The target was a sulfotransferase family protein from Rhodobacterales. Its site combined a hydrophobic patch with a broad surface rich in arginine and lysine.

Target sequence: MTKPDMGNRSKRWRPRKWARGLYRRINPGFERHVMWLPEAQIGYFRVAKAANSSIRTALALAFDLTSTAGRRPSKDAFWAEQDRDRVWRMRPAAYALHPATRAGWSFTFVRHPVSRLYSCWNNKVVENPVLLPRMAEMGITRGMDFDAFVEVVARTPDAKSEIHLRSQTSIVSWRGRVLPDFVGRVENVEADWNHVRYEIQMRCGIDPGPMRRHNMRGQTGPEIAETLSPETRARIATRYAEDFRLFYPDDAEAERD

Starting binder, an 83-residue minibinder: MSERELLDFLNGDTEEDLREDRRRRAQGYGNYNGDDESPAAARRRALASGMTEEQYVETARRRQQRDAQDALDDADAALRRLR

In silico complex, binder last:
Amino acid sequence: MTKPDMGNRSKRWRPRKWARGLYRRINPGFERHVMWLPEAQIGYFRVAKAANSSIRTALALAFDLTSTAGRRPSKDAFWAEQDRDRVWRMRPAAYALHPATRAGWSFTFVRHPVSRLYSCWNNKVVENPVLLPRMAEMGITRGMDFDAFVEVVARTPDAKSEIHLRSQTSIVSWRGRVLPDFVGRVENVEADWNHVRYEIQMRCGIDPGPMRRHNMRGQTGPEIAETLSPETRARIATRYAEDFRLFYPDDAEAERD
Amino acid sequence: MSERELLDFLNGDTEEDLREDRRRRAQGYGNYNGDDESPAAARRRALASGMTEEQYVETARRRQQRDAQDALDDADAALRRLR
Repeated sequence: MTKPDMGNRSKRWRPRKWARGLYRRINPGFERHVMWLPEAQIGYFRVAKAANSSIRTALALAFDLTSTAGRRPSKDAFWAEQDRDRVWRMRPAAYALHPATRAGWSFTFVRHPVSRLYSCWNNKVVENPVLLPRMAEMGITRGMDFDAFVEVVARTPDAKSEIHLRSQTSIVSWRGRVLPDFVGRVENVEADWNHVRYEIQMRCGIDPGPMRRHNMRGQTGPEIAETLSPETRARIATRYAEDFRLFYPDDAEAERD
Repeated sequence: MSERELLDFLNGDTEEDLREDRRRRAQGYGNYNGDDESPAAARRRALASGMTEEQYVETARRRQQRDAQDALDDADAALRRLR
């Protein structure tokens, strides 16, 4: 009698392949925004241009994460090295559905949408003239001014946008629900980071410490908005409407809709 | 199904998913900040976009300077935490 499970796979593969295919269609993409620390039961939803480098550095130091390759915590490769060991890099859907994360605590930081978009343009389009492939696919070009950049971003659906241009709402949500337990704002970083420090201290007995100095030299989001044409302001307000509604409601009323 | 196997499924980290992910990274996709792109791939992309070799060298130099400053900032933060 041969083992039945060794040679009879055809029928089982069909249902599993179909189920995997459906799951992937519902949850497209491969971006693992969540840094889950299974031992600490702490999750961080990383958002580009919203203190991400500083927060990752603070977490790595607090939890004594190191790199055998000498990589820095501010780089994605550092976290990839830790993956499935002391860190789980997770898609939001996986964080929402996996039972191991249910008793944990999670947070993110967000930034005023105008300030964040301007920072991204300056960094990826002005200072670094070699465009990311997905930005080039969107129609973004080297030396493009900010108004033209916004026009491209505004006409591109969020789900098809390059990852630095995705709305913060989409990064931290799954099926319409904001997943982090706490949402800090970089414009209130001292108080909001102190809240995160308190929560981690109470849960883990560890103080991540003050955030390293971050570059806060730019204009605020509202200050930048005042320099923009009404058309450009309206495009940003429409494109990132959920970010304004959920995280910057006072500023949502000030922006044209 | 183990905890790890469930994570792999929900995360899109099955064998088929990982092969697709490796292909995307080889094409310069799949890094959150662009940090995972190889130097050779970055150079190819830059020259294909119309950048001259001189422009690429200057861009690479500026990136190296920023990376060095970030490393100094990280080390300084680590030293302050120990004190």

All structures and binding effects here were computed, and only experiments could confirm them.

At the start, the binder's first helix laid L6, L7 and L10 against a patch formed by target Y23, W88, M90, A94, L97, H98 and P99. Nearby, binder D8, D13 and D17 paired with target arginines. Each design made one substitution in the template, the best binder up to that point.

Looking at D13N, the predicted binding verdict was neutral. In the loop after helix 1, the aspartate had formed salt bridges with target R32 and R84, whereas the uncharged asparagine only grazed target R20 and R32. The bridges apparently added little, perhaps because water competes for exposed charges. The template kept D13.

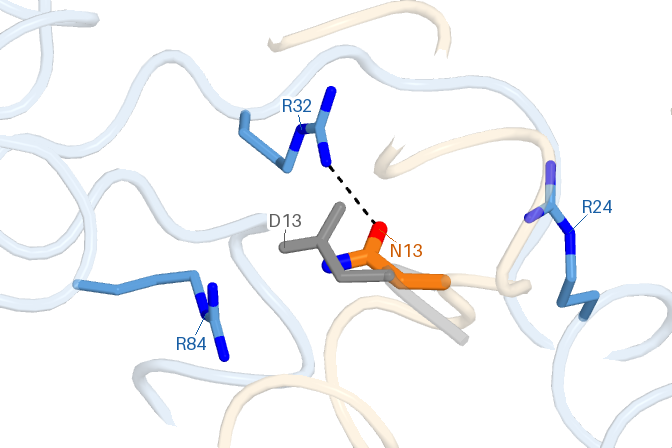
D13N with target R24, R32 and R84, showing the old side chain in gray, the new one in orange and target residues in blue. In every panel, a dashed line is a polar contact in that particular model; the discussion ignores those that don't recur across predictions.

R4Q seemed not to matter for predicted binding. The helix 1 arginine had rested against target R84 and hydrogen-bonded to its backbone. Glutamine also lay against R84 and hydrogen-bonded to it, which suggested that a neutral polar side chain could do the same job. R4 stayed.

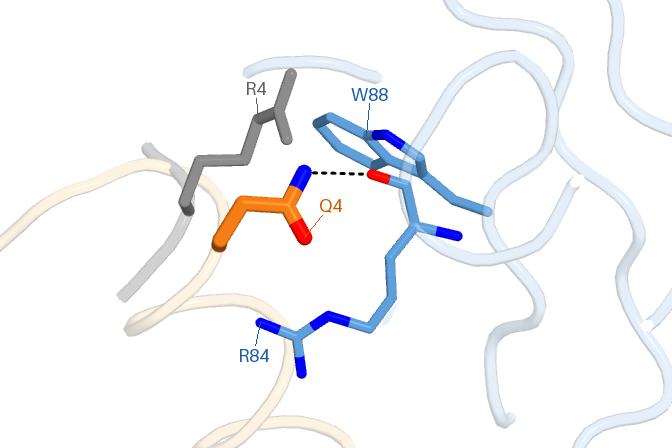
R4Q with target R84 and W88.

The E16Y variant, built from the template, was predicted to bind neither more strongly nor more weakly. The helix 2 glutamate had no lasting partner on the target. Tyrosine settled against target R20, and binder L7 and G12 gained contacts with target R84 and R32. Aromatic rings often pair well with arginine, but this one brought no clear benefit and was not kept.

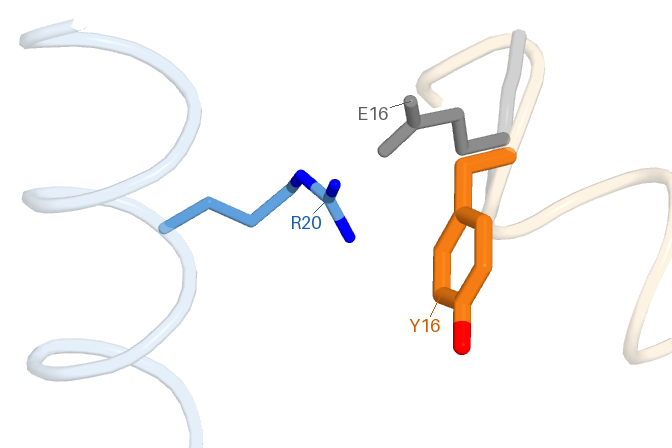
E16Y with target R20.

The modelled effect of R24A on binding, judged against the template, was neutral. Neither arginine nor alanine at this helix 2 position engaged the target steadily, which probably explained the tolerance. Contacts elsewhere came and went, including loss of the bridge from binder D13 to target R32. The template was unchanged.

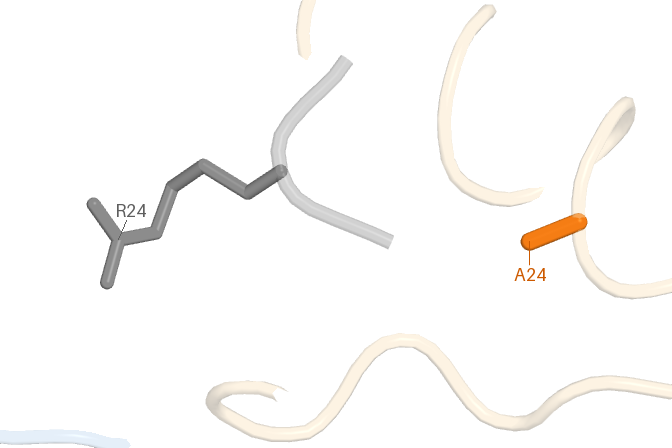
R24A, with the old binder overlaid on the new pose and no target residue near enough to draw.

For L18H, the predicted outcome was no change in affinity. The helix 2 leucine had only brushed target R84. Histidine packed against it and binder E15 gained a salt bridge to it, while binder F9 left target R20. These changes may have offset one another, and L18 remained.

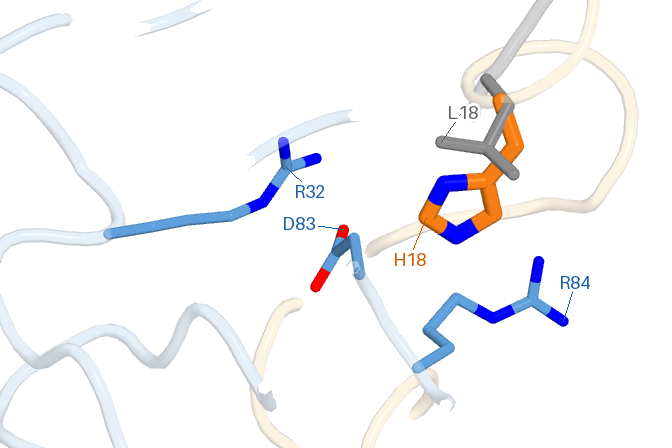
L18H with target R32, D83 and R84, the old binder overlaid on the new pose.

With Y32F, the computed verdict on binding was neutral. The tyrosine, in the loop after helix 2, had nestled against target H33, R46 and I163. Phenylalanine, which lacks only the hydroxyl, held no stable contact. The hydroxyl may have helped seat the ring, but the contacts did not explain why their loss cost so little. Y32 was retained.

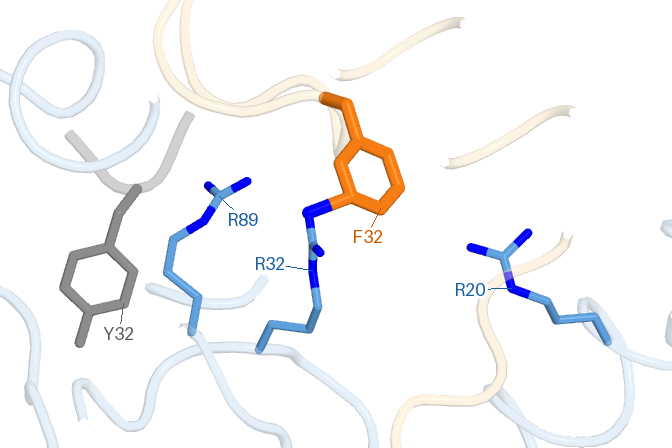
Y32F with target R20, R32 and R89, the old binder overlaid on the new pose.

N33D seemed to help binding in the prediction. In the same loop, the asparagine had made only glancing contact with target D76 and H164. Aspartate formed a salt bridge with target R56, and its backbone hydrogen-bonded to target D76. The new charge pair plausibly outweighed the repulsion from having D76 nearby. This design became the template.

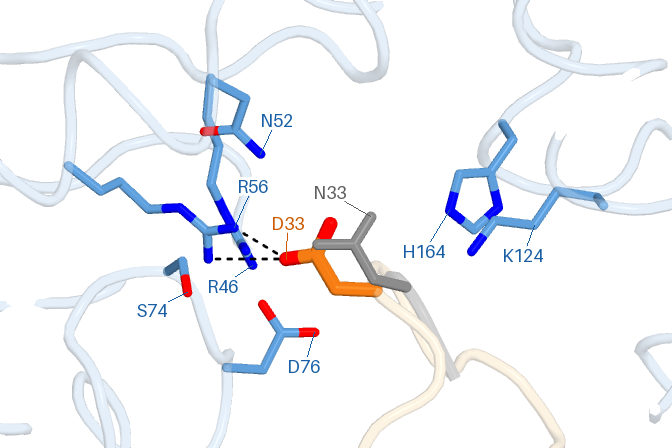
N33D with target R46, N52, R56, S74, D76, K124 and H164.

The L6N variant was built from the new template and was predicted to be the weaker binder. The helix 1 leucine had packed against target H98 and P99. With asparagine, the complex could not be modelled reliably, so no new contacts could be read. A shorter, polar side chain probably suited those two rings poorly. L6 stayed.

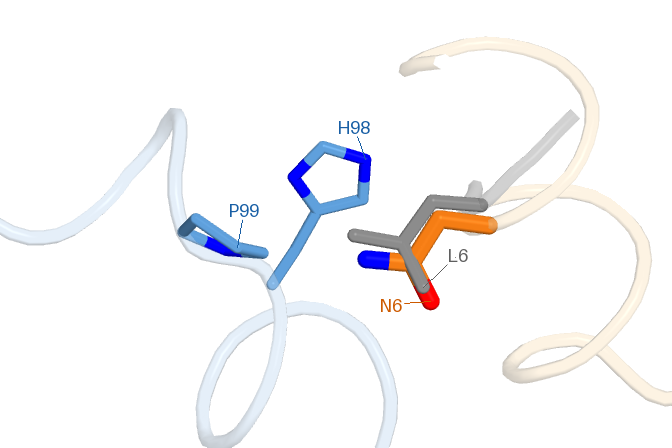
L6N with target H98 and P99.

Judged against the template, the predicted effect of E37R was a reduction in binding. The loop glutamate had scarcely reached target V130, and the arginine variant gave no trustworthy binding arrangement. So faint a contact did not explain the loss, although reversing a charge near a largely basic surface may have contributed. The substitution was dropped.

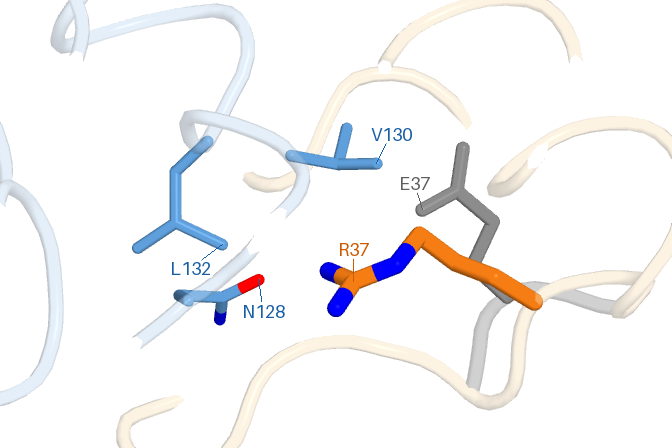
E37R with target N128, V130 and L132.

For Y56I, the prediction was essentially unchanged affinity. The helix 4 tyrosine had leaned on target P129, while isoleucine found no regular partner. A hydrogen bond from the backbone of binder D70 to target R212 also disappeared. Neither contact appeared essential, and the template kept Y56.

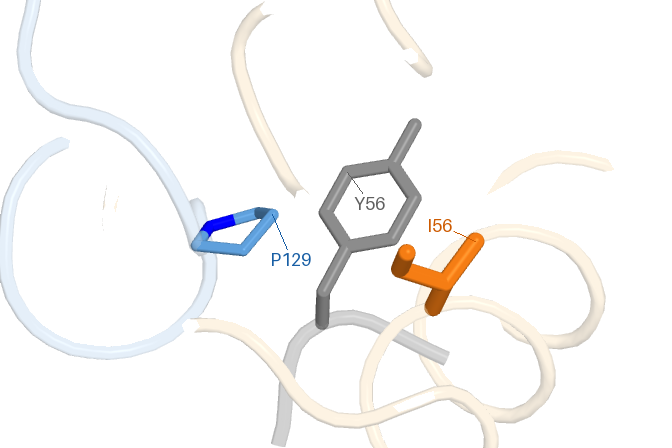
Y56I with target P129.

Looking at P39S, the predicted binding verdict was strongly favorable. The proline, at the start of helix 3, had made no sustained contact with the target. Serine hydrogen-bonded to target N123 and packed against target E127, and the binder shifted its pose. Binder L7, F9 and N11 gained contacts with target H98, R20 and R32, respectively, while binder D33 lost both its bridge to target R56 and its close approach to the like charge of target D76.

Serine offers a hydroxyl and a backbone NH, both absent from proline, and allows the chain more freedom. The large gain may therefore have come from the new pose as well as the local hydrogen bond. The template now carried N33D/P39S.

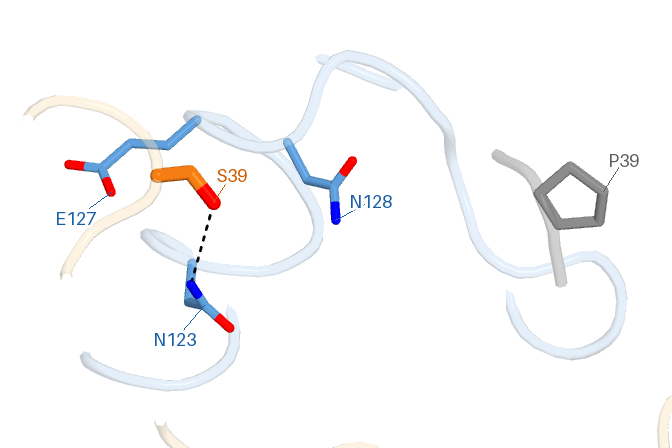
P39S with target N123, E127 and N128, the old binder overlaid on the new pose.

E3S seemed to make no difference to modelled binding. The helix 1 glutamate had lain against target H98 and hydrogen-bonded to it through the binder's backbone. Serine gave up the packing but preserved the hydrogen bond, which needs no particular side chain, and that may have been enough. E3 remained.

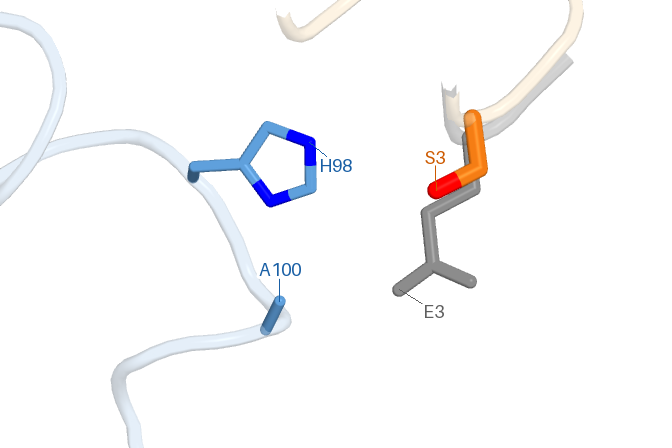
E3S with target H98 and A100.

The D21Y variant, made from the template, was predicted to be the stronger binder. The helix 2 aspartate had formed salt bridges with target R32 and R91. Tyrosine instead packed against target F30 and R32, where a ring could plausibly cover both an aromatic neighbor and the flat face of an arginine.

Binder R25 also gained a salt bridge with target D76, and binder Y29 and G30 reached target K160 and E31, while binder L7 and N11 lost some packing. Broader contact along helix 2 and the following loop probably outweighed the losses. The template became D21Y/N33D/P39S.

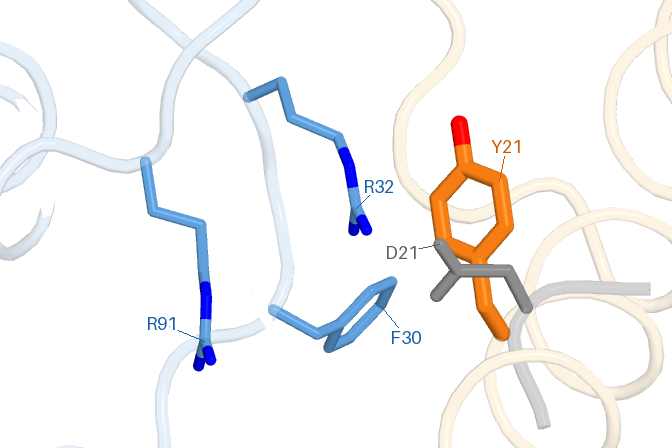
D21Y with target F30, R32 and R91.

The computed effect of L10R, relative to the template, was weaker binding. The leucine had sat among target Y23, A94, L97 and H98, its backbone hydrogen-bonded to target Y23 and R91. Arginine lay elsewhere, forming a salt bridge with target D83, hydrogen-bonding to the backbone of target R84 and resting on target W88. Binder E3 and R4 lost contacts too. The charged side chain apparently could not occupy the hydrophobic patch and dislodged helix 1. L10 was kept.

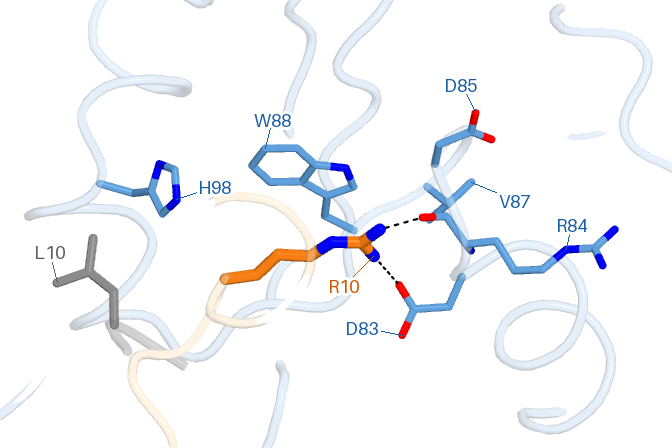
L10R with target D83, R84, D85, V87, W88 and H98, the old binder overlaid on the new pose.

For D8Q, the expected outcome was no real change in affinity. The helix 1 aspartate had formed a salt bridge with target R84, which glutamine only skimmed. As with D13N, removing one acidic partner of R84 seemed tolerable, and the template kept D8.

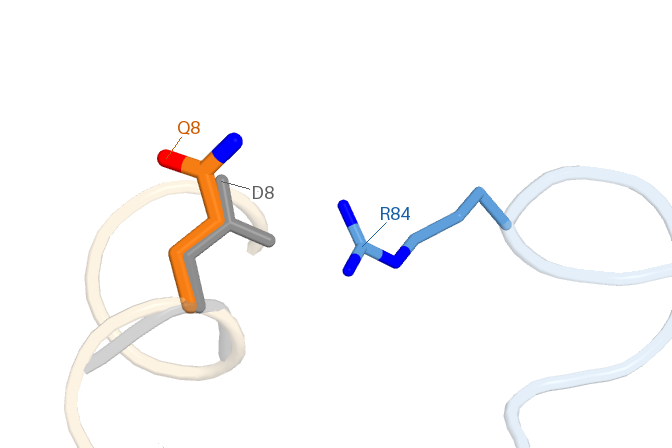
D8Q with target R84.

The best design overall was D21Y/N33D/P39S. It had a confidently modelled interface and was predicted to bind far better than the starting binder.

Final sequence: MSERELLDFLNGDTEEDLREYRRRRAQGYGNYDGDDESSAAARRRALASGMTEEQYVETARRRQQRDAQDALDDADAALRRLR

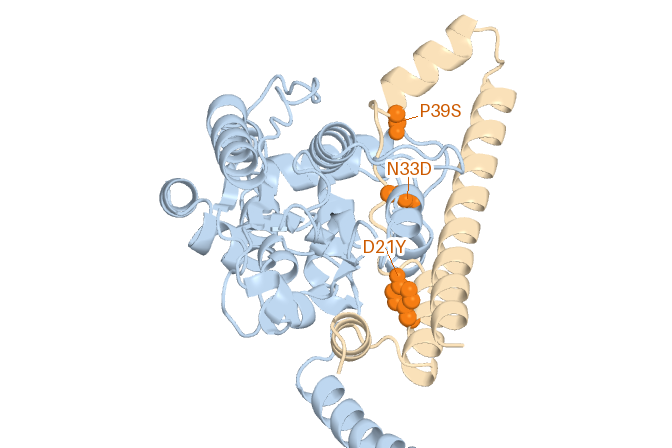
The whole final complex, with the target in pale blue, the binder in pale orange and the side chains that differ from the start as orange spheres.

Against this target, the predictions favored hydrophobic side chains on helix 1: binder L6 against target H98 and P99, and binder L10 among target Y23, A94, L97 and H98. Binder L7 shared that surface but was never varied. They also favored an aromatic ring at binder position 21, against target F30 and R32, and a small hydrogen-bonding residue at position 39, beside target N123 and E127, which gave the largest gain. Aspartate was preferred to asparagine at binder position 33, although its bridge to target R56 did not survive the change of pose.

The changes to avoid were a polar residue at binder position 6, arginine at 10 or 37, and a return to proline at 39. Binder positions 3, 4, 8, 13, 16, 18, 24, 32 and 56 each tolerated the one substitution tried. Despite the many arginines on the target, individual salt bridges were often dispensable, and predicted binding seemed to depend more on a well-seated first helix and close packing at a few other positions.